A minibinder against a MarR family transcriptional regulator

The surface covered by this binder combined strands, loops and helices, with exposed nonpolar side chains lying among charged ones. It belonged to a MarR family winged helix-turn-helix transcriptional regulator from Sporomusaceae.

The target sequence was: MLTHQFLREVGAVARCVQSLSDVTFKKLTLQRGQFVFLTRICENPGIHLLELSHLLKVDKATTTKAVQKLEAEGYVRKVQNLEDKRMYQLFPTVRAEEAYPELIAEENRYLACCFAGMTKEEQVLAETLLRRIRENIEAEWLEWKTGKGGKAHENS

The starting minibinder, 79 residues long, was: EDRLFEQLYQYFQVDPESFFLYLARIAKKQGFSPETIEVFKQAASMTEEEFEKNAPELYRVFRRVFRPYFRRRFFRRFR

Predicted complex (target, then binder):
Amino acid sequence: MLTHQFLREVGAVARCVQSLSDVTFKKLTLQRGQFVFLTRICENPGIHLLELSHLLKVDKATTTKAVQKLEAEGYVRKVQNLEDKRMYQLFPTVRAEEAYPELIAEENRYLACCFAGMTKEEQVLAETLLRRIRENIEAEWLEWKTGKGGKAHENS
Amino acid sequence: EDRLFEQLYQYFQVDPESFFLYLARIAKKQGFSPETIEVFKQAASMTEEEFEKNAPELYRVFRRVFRPYFRRRFFRRFR
């Protein structure tokens, strides 16, 4: 018997926001789910692909595909690391910087929808509790993601 | 100087127009004056000659805007 509906509510919220964002940003030639990759690159110019994957909690293959599409659409520039040619740093283009305010404005609109009828105290509490929940599950996810490479040192 | 400064310098080298638009956006987010924001917006369209003439002032403004990032540790990159 499921003990709490919480994770199902989180998933529903995330899917609603993504669906709305995909419709709104179709005019920017952004495909399903790409806006989160674009905004994080704009906020972290020079971020490596693996760092972006970790930041968004998305696997490397999915992240690579999203970045390739963003590069093809003129939003992102990949720069190869001279010391490790398999590593890329990601930089936003002028097109990305010009799009960013609109992306953030729409995210703020979704936040206003989500928080409708809530007091400021309720909004702060919801964010605080969600952050604690995310930190708890992120520890498990990070251990899984790095455990294959890190399990050998656990007995050190 | 740390990894953030190096990455921002690489950003400038790779796409200076985009880099200055980014600096204008950061300055606006940080609550800097409209004059400071405009300095970066104008820098985005400078020729190489105009940039060389104005580089000392641009560097001084850049350091002022990015001081809080060095203090806050760059969580978006690692967490």

All structures and changes in binding described here were computed by a model, not measured.

The binder's first helix laid Tyr11 and Val14 against a patch around target Phe91. Its second helix ran past target Val94 and Glu97, and binder Arg3, Asp15 and Arg25 formed salt bridges. Each trial made two swaps in the binder and was compared with the reference, the best design up to that point.

Trial 1, Val14→Glu with Leu21→Phe, was predicted to be severely damaging. Val14 had rested against target Arg77, Val79 and Phe91, and Leu21 against target Val94 and Glu97. The variant could not be placed reliably, perhaps because a charge suited the first patch poorly or a ring crowded the second.

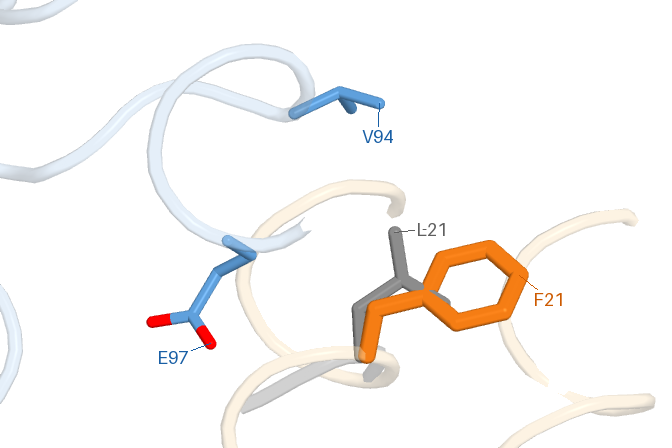
Leu21→Phe is overlaid on the reference pose, with the old side chain gray, the new one orange, and target Val94 and Glu97 blue. The close-ups each come from a single predicted structure, whose polar contacts are dashed; a bond that most other predictions lack is treated as absent in the text.

Trial 2 paired Leu8→Val with Ser18→Arg, and predicted affinity was far lower. Leu8 had no lasting contact, but Ser18 had hydrogen-bonded to the backbone of target Pro92 and Thr93. No dependable binding mode emerged, and arginine may have been too large for so close an approach.

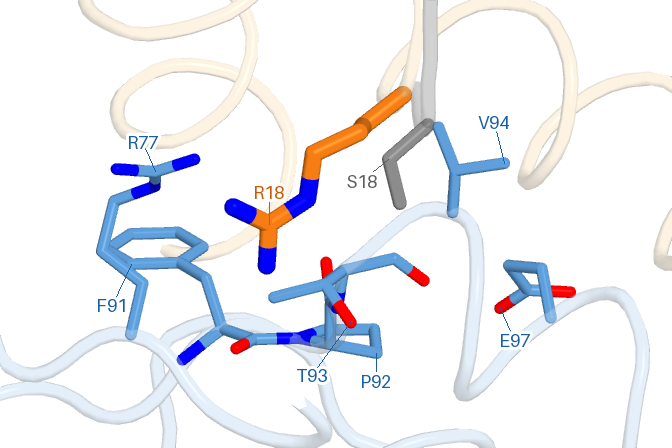
Ser18→Arg is overlaid on the reference pose near target Pro92, Thr93 and Val94.

With Tyr22→Glu and Arg76→Asn, trial 3 was expected to give a much weaker binder. Tyr22 had leaned on target Pro45 and Glu97, while Arg76, in the binder's tail, had no regular partner. The new arrangement was uncertain, but trading a ring for an acid beside target Glu97 plausibly replaced packing with repulsion.

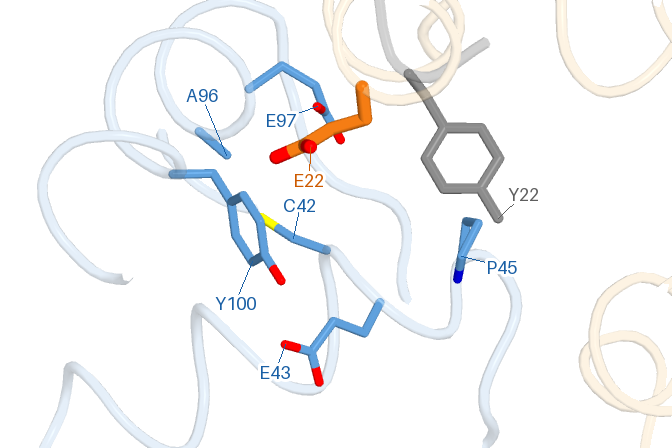
Tyr22→Glu is overlaid on the reference pose near target Pro45 and Glu97.

In trial 4, Tyr11→Gln and Arg76→Tyr lowered predicted affinity sharply. Tyr11 had nestled among target Pro45, Phe91 and Pro92, hydrogen-bonding to the backbone of that last proline. The variant had no convincing placement. Glutamine can form hydrogen bonds, but probably could not replace the ring's broad face.

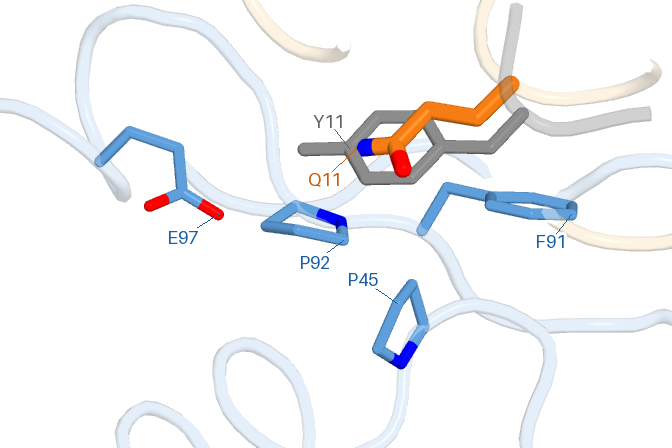
Tyr11→Gln is shown with target Pro45, Phe91 and Pro92.

Trial 5 changed the first helix through Arg3→Gln and Gln10→Phe, a pair predicted to be very damaging. Arg3 had formed a salt bridge with target Glu51, and Gln10 had hydrogen-bonded to target Gln89 while touching Phe91. The new contacts were unresolved, but neither replacement had the chemistry to reproduce its predecessor's bond.

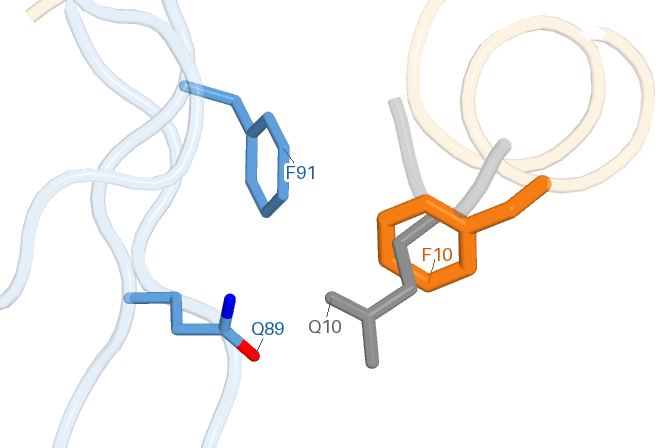
Gln10→Phe is overlaid on the reference pose beside target Gln89 and Phe91.

Tyr11→Leu and Arg25→Phe came together in trial 6, and predicted affinity fell steeply. Arg25, on the second helix, had paired with target Glu97, hydrogen-bonded to the backbone of Cys42 and lain against Tyr100. No reliable complex emerged. Both replacements offered nonpolar bulk, but neither could supply the original polar bonds.

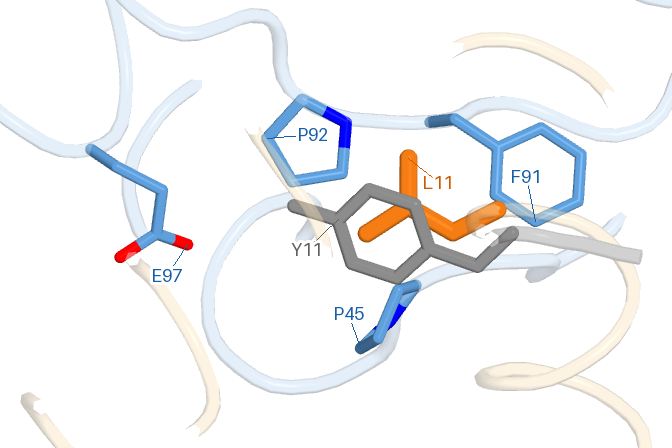
Tyr11→Leu is overlaid on the reference pose among target Pro45, Phe91 and Pro92.

Trial 7, Tyr11→Trp with Arg79→Leu, was expected to yield a weaker binder. Tryptophan still touched target Pro45, Phe91 and Pro92 but lacked the backbone hydrogen bond, and binder position 79 stayed unengaged. Binder Gln10 shifted from target Gln89 and Phe91 to Val79, Gln80 and Leu82, while binder Ser18 lost its bond to target Thr93. The larger ring may have preserved packing while disturbing its neighbours.

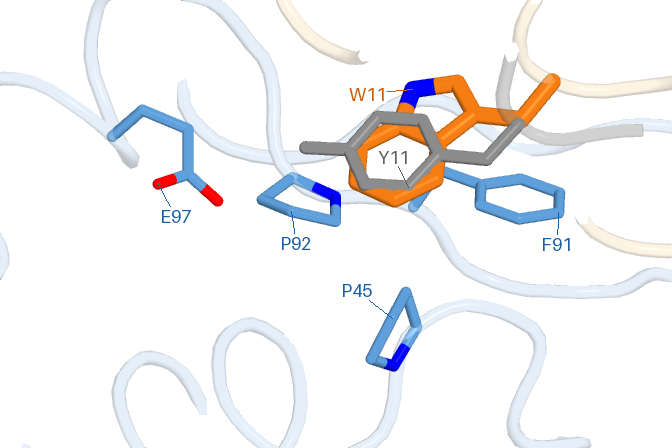
Tyr11→Trp is shown with target Pro45, Phe91 and Pro92.

For trial 8, Val14→Tyr and Leu21→Ile, predicted affinity was much lower. Ile21 kept leucine's partners, whereas Tyr14 retained target Val79 and Phe91 but lost Arg77. Binder Tyr11 moved its hydrogen bond from target Pro92 to Glu97, and binder Gln10 left target Phe91. Extra bulk at position 14 may have displaced the first helix.

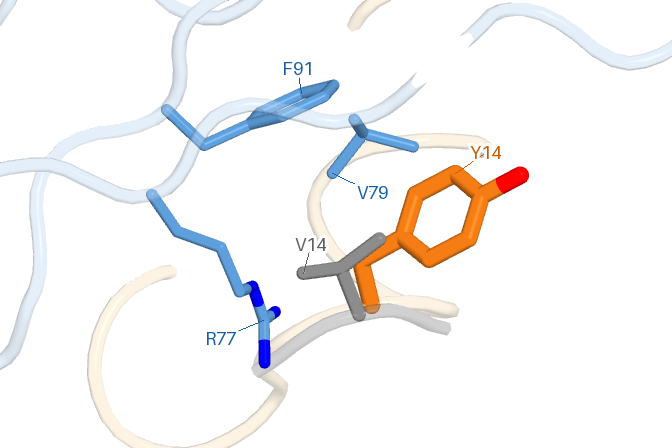
Val14→Tyr is shown with target Arg77, Val79 and Phe91.

Trial 9, Ser18→Ala with Phe51→Ile, was predicted to be advantageous. Alanine gave up serine's hydrogen bonds to the target backbone but stayed against target Thr93 and Val94. Position 51, on the binder's fourth helix, had no lasting contact in either form. A methyl group may have been cheaper to bury than a hydroxyl, or isoleucine may have helped the fold. Both swaps entered the reference.

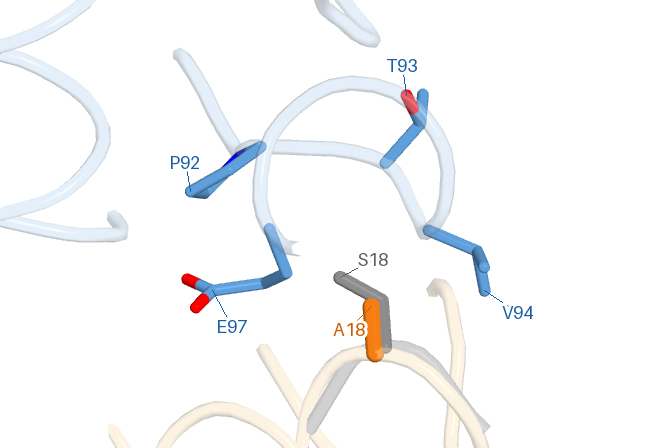
Ser18→Ala is shown with target Pro92, Thr93 and Val94.

Trial 10 added Gln7→Pro and Val14→Thr to this new reference, and predicted affinity was lower. Gln7's hydrogen bond to the backbone of target Gly46 disappeared, with proline only grazing target Pro45 and Phe91. Thr14 held target Arg77 but lost Val79 and Phe91, and binder Arg3 lost its salt bridge. Proline may have distorted the helix, and threonine probably suited the nonpolar patch less well.

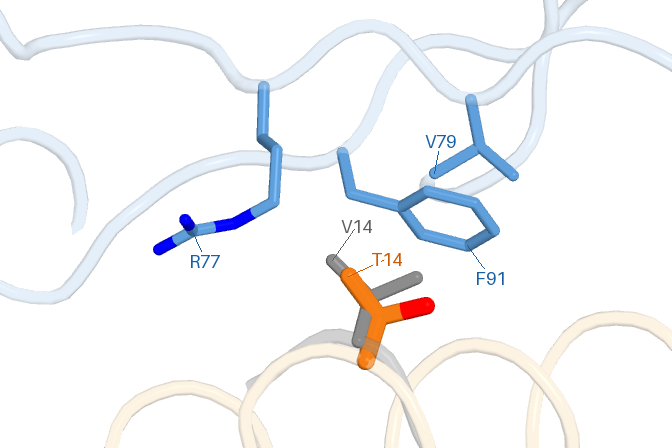
Val14→Thr is shown with target Arg77, Val79 and Phe91.

Glu17→Tyr and Arg25→Tyr, in trial 11, were expected to make a far weaker binder. Glu17 had touched target Val94, and Arg25 had supplied the positive charge facing target Glu97. The variant's position was uncertain, but tyrosine could not have kept that salt bridge.

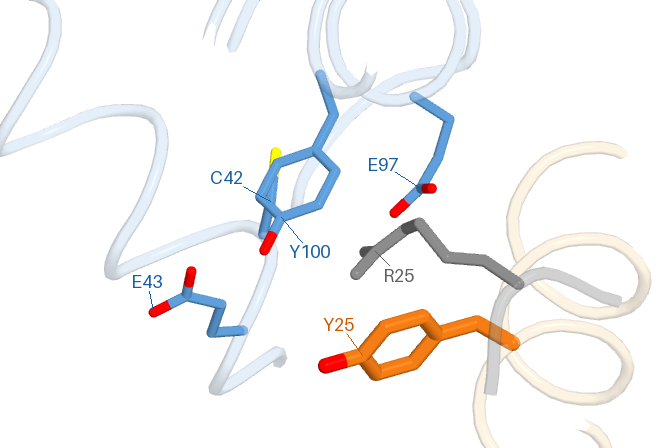
Arg25→Tyr is overlaid on the reference pose near target Cys42, Glu97 and Tyr100.

Trial 12 combined Asp15→Asn with Arg25→Met and was predicted to be highly damaging. Asp15, in the loop between the first two helices, had paired with target Arg77, as Arg25 had with target Glu97. No trustworthy arrangement was found. The replacements were roughly the same size but neutral, suggesting that charge mattered at one or both sites.

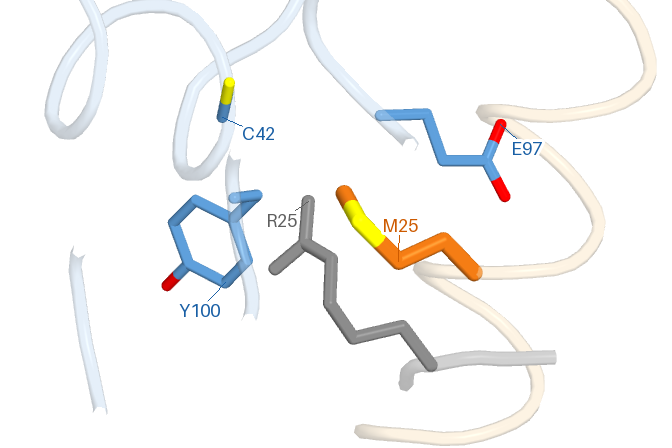
Arg25→Met is shown with target Cys42, Glu97 and Tyr100.

After Tyr11→Val and Arg25→Ser in trial 13, predicted affinity was far lower. The binder had no clear resting place. Valine probably could not fill the space among target Pro45, Phe91 and Pro92, and serine lacked arginine's reach and charge toward target Glu97.

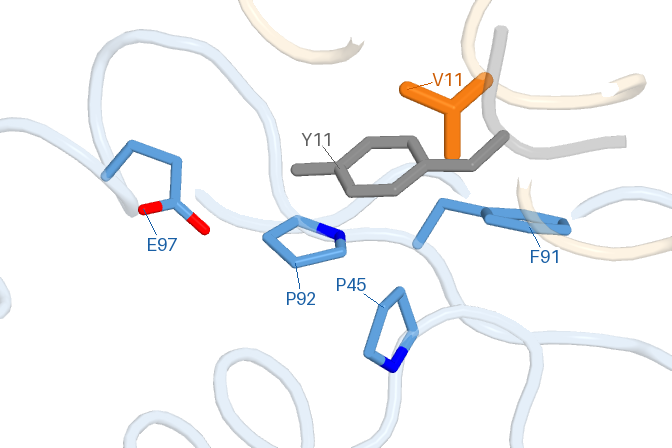
Tyr11→Val is overlaid on the reference pose among target Pro45, Phe91 and Pro92.

Trial 14, Gln7→Arg with Arg25→Met, was expected to produce a much weaker binder. The original side chains had hydrogen-bonded to the target backbone at Gly46 and Cys42, respectively, and the new contacts could not be assigned. Losing Arg25 again was a plausible cause, though this pair could not separate the swaps.

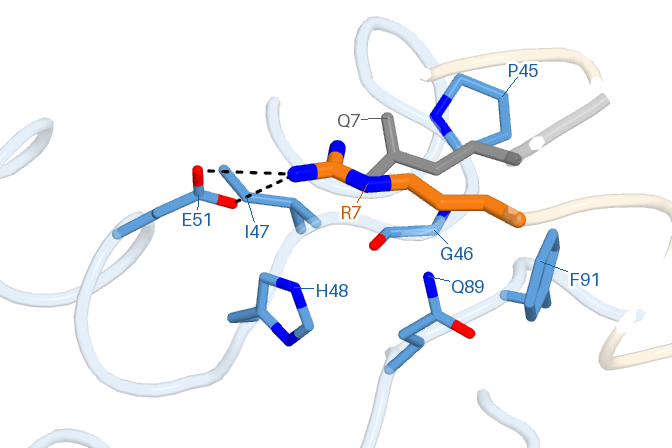
Gln7→Arg is shown with target Gly46, His48 and Glu51.

In trial 15, Arg3→Phe and Tyr22→Leu were predicted to be strongly damaging. The modelled complex was unreliable, but phenylalanine could not have kept Arg3's salt bridge with target Glu51, and leucine may have covered target Pro45 less well than tyrosine had.

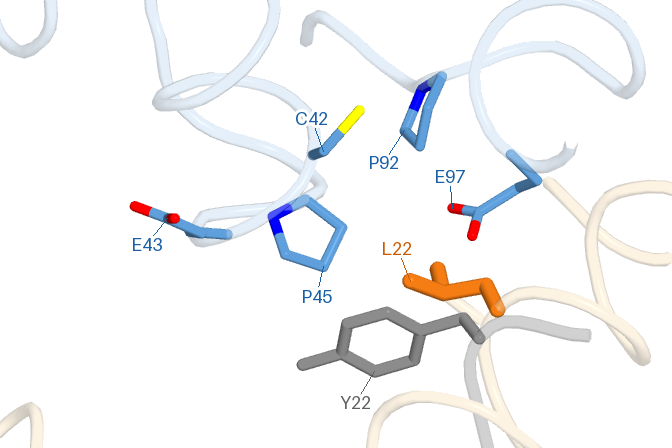
Tyr22→Leu is shown with target Pro45 and Glu97.

Trial 16 altered the tail with Arg73→Pro and Phe75→Tyr, which were predicted to be tolerated, leaving expected affinity about the same. Pro73 only brushed target Leu82, where arginine had rested. Tyr75 kept target Val79 but lost Asn81 and Phe91, while binder Phe74 gained contact with target Val79, perhaps compensating. Neither swap was retained.

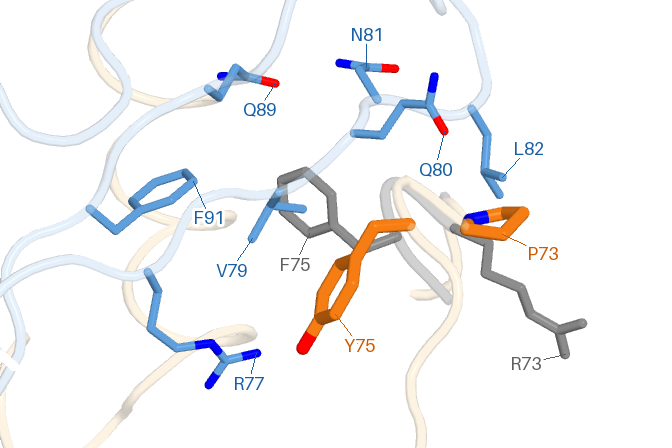
Phe75→Tyr and Arg73→Pro are shown with target Val79, Asn81, Leu82 and Phe91.

Trial 17 paired Gln7→Arg with Phe78→Ser, and predicted affinity was higher. Arg7 kept the backbone hydrogen bond to target Gly46, lay against that residue, and added a hydrogen bond to target His48 and a salt bridge with Glu51. Ser78 gave up phenylalanine's contact with target Val79. The new bonds offered the likelier explanation, although neither swap was tested alone, and they pointed to Arg25→Met as the trouble in trial 14. Both swaps joined the reference.

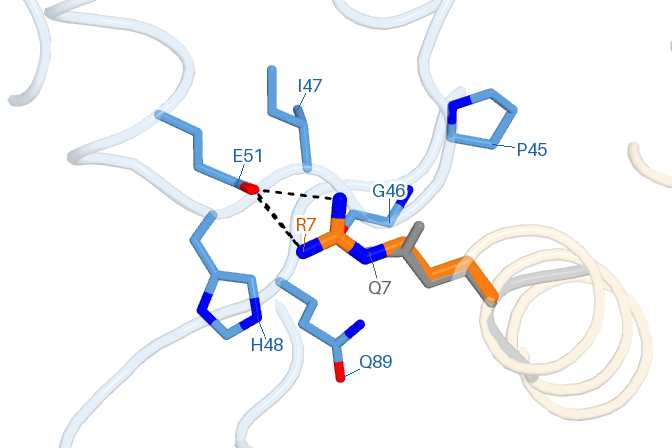
Gln7→Arg is shown beside target Gly46, His48 and Glu51.

With Gln10→Tyr and Arg76→Gln, trial 18 was expected to give a far weaker binder. Tyr10 still touched target Phe91 but lost the hydrogen bond to Gln89, and position 76 lost a glancing contact with target Leu82. Binder Arg72 also parted from target Glu83, and binder Phe75 from target Asn81 and Phe91. Either swap could have unsettled the tail.

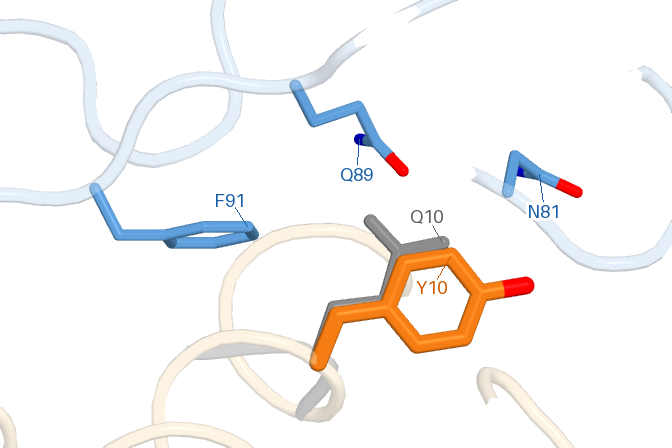
Gln10→Tyr is shown with target Asn81, Gln89 and Phe91.

The best design overall came from trial 17 and carried Gln7→Arg, Ser18→Ala, Phe51→Ile and Phe78→Ser. Its interface was modelled with confidence, and its predicted affinity was far higher than that of the starting design.

Its sequence was: EDRLFERLYQYFQVDPEAFFLYLARIAKKQGFSPETIEVFKQAASMTEEEIEKNAPELYRVFRRVFRPYFRRRFFRRSR

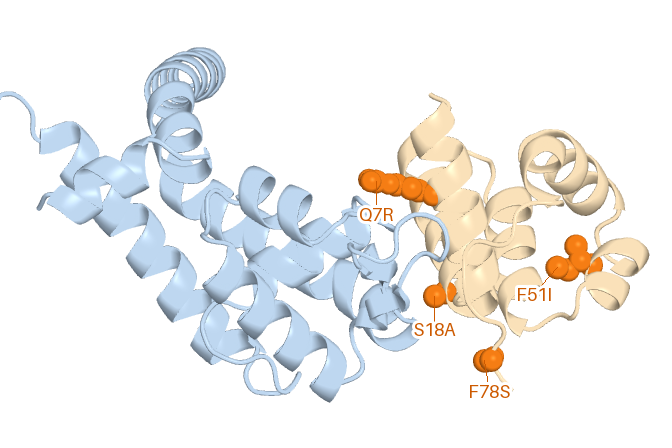
The whole final complex is shown with the target pale blue, the binder pale orange, and side chains that differ from the start as orange spheres.

Because swaps came in pairs, the preferences of single positions remained inferences. At the centre, the predictions favored tyrosine at binder position 11, offering both a ring for target Pro45, Phe91 and Pro92 and a hydroxyl for the backbone. Around it they favored a compact nonpolar valine at 14, a small alanine at 18 against target Thr93 and Val94, and retention of Leu21 and Tyr22.

At the edges, they favored binder arginines at 3 and 7 facing target Glu51, glutamine at 10 for target Gln89, aspartate at 15 for target Arg77, and arginine at 25 for target Glu97 and the Cys42 backbone. The tail accepted some change. The predictions argued against removing the salt-bridging charges at 3, 15 and 25, putting acids on the nonpolar patches, adding bulk at 10, 14 or 18, and placing proline in the first helix.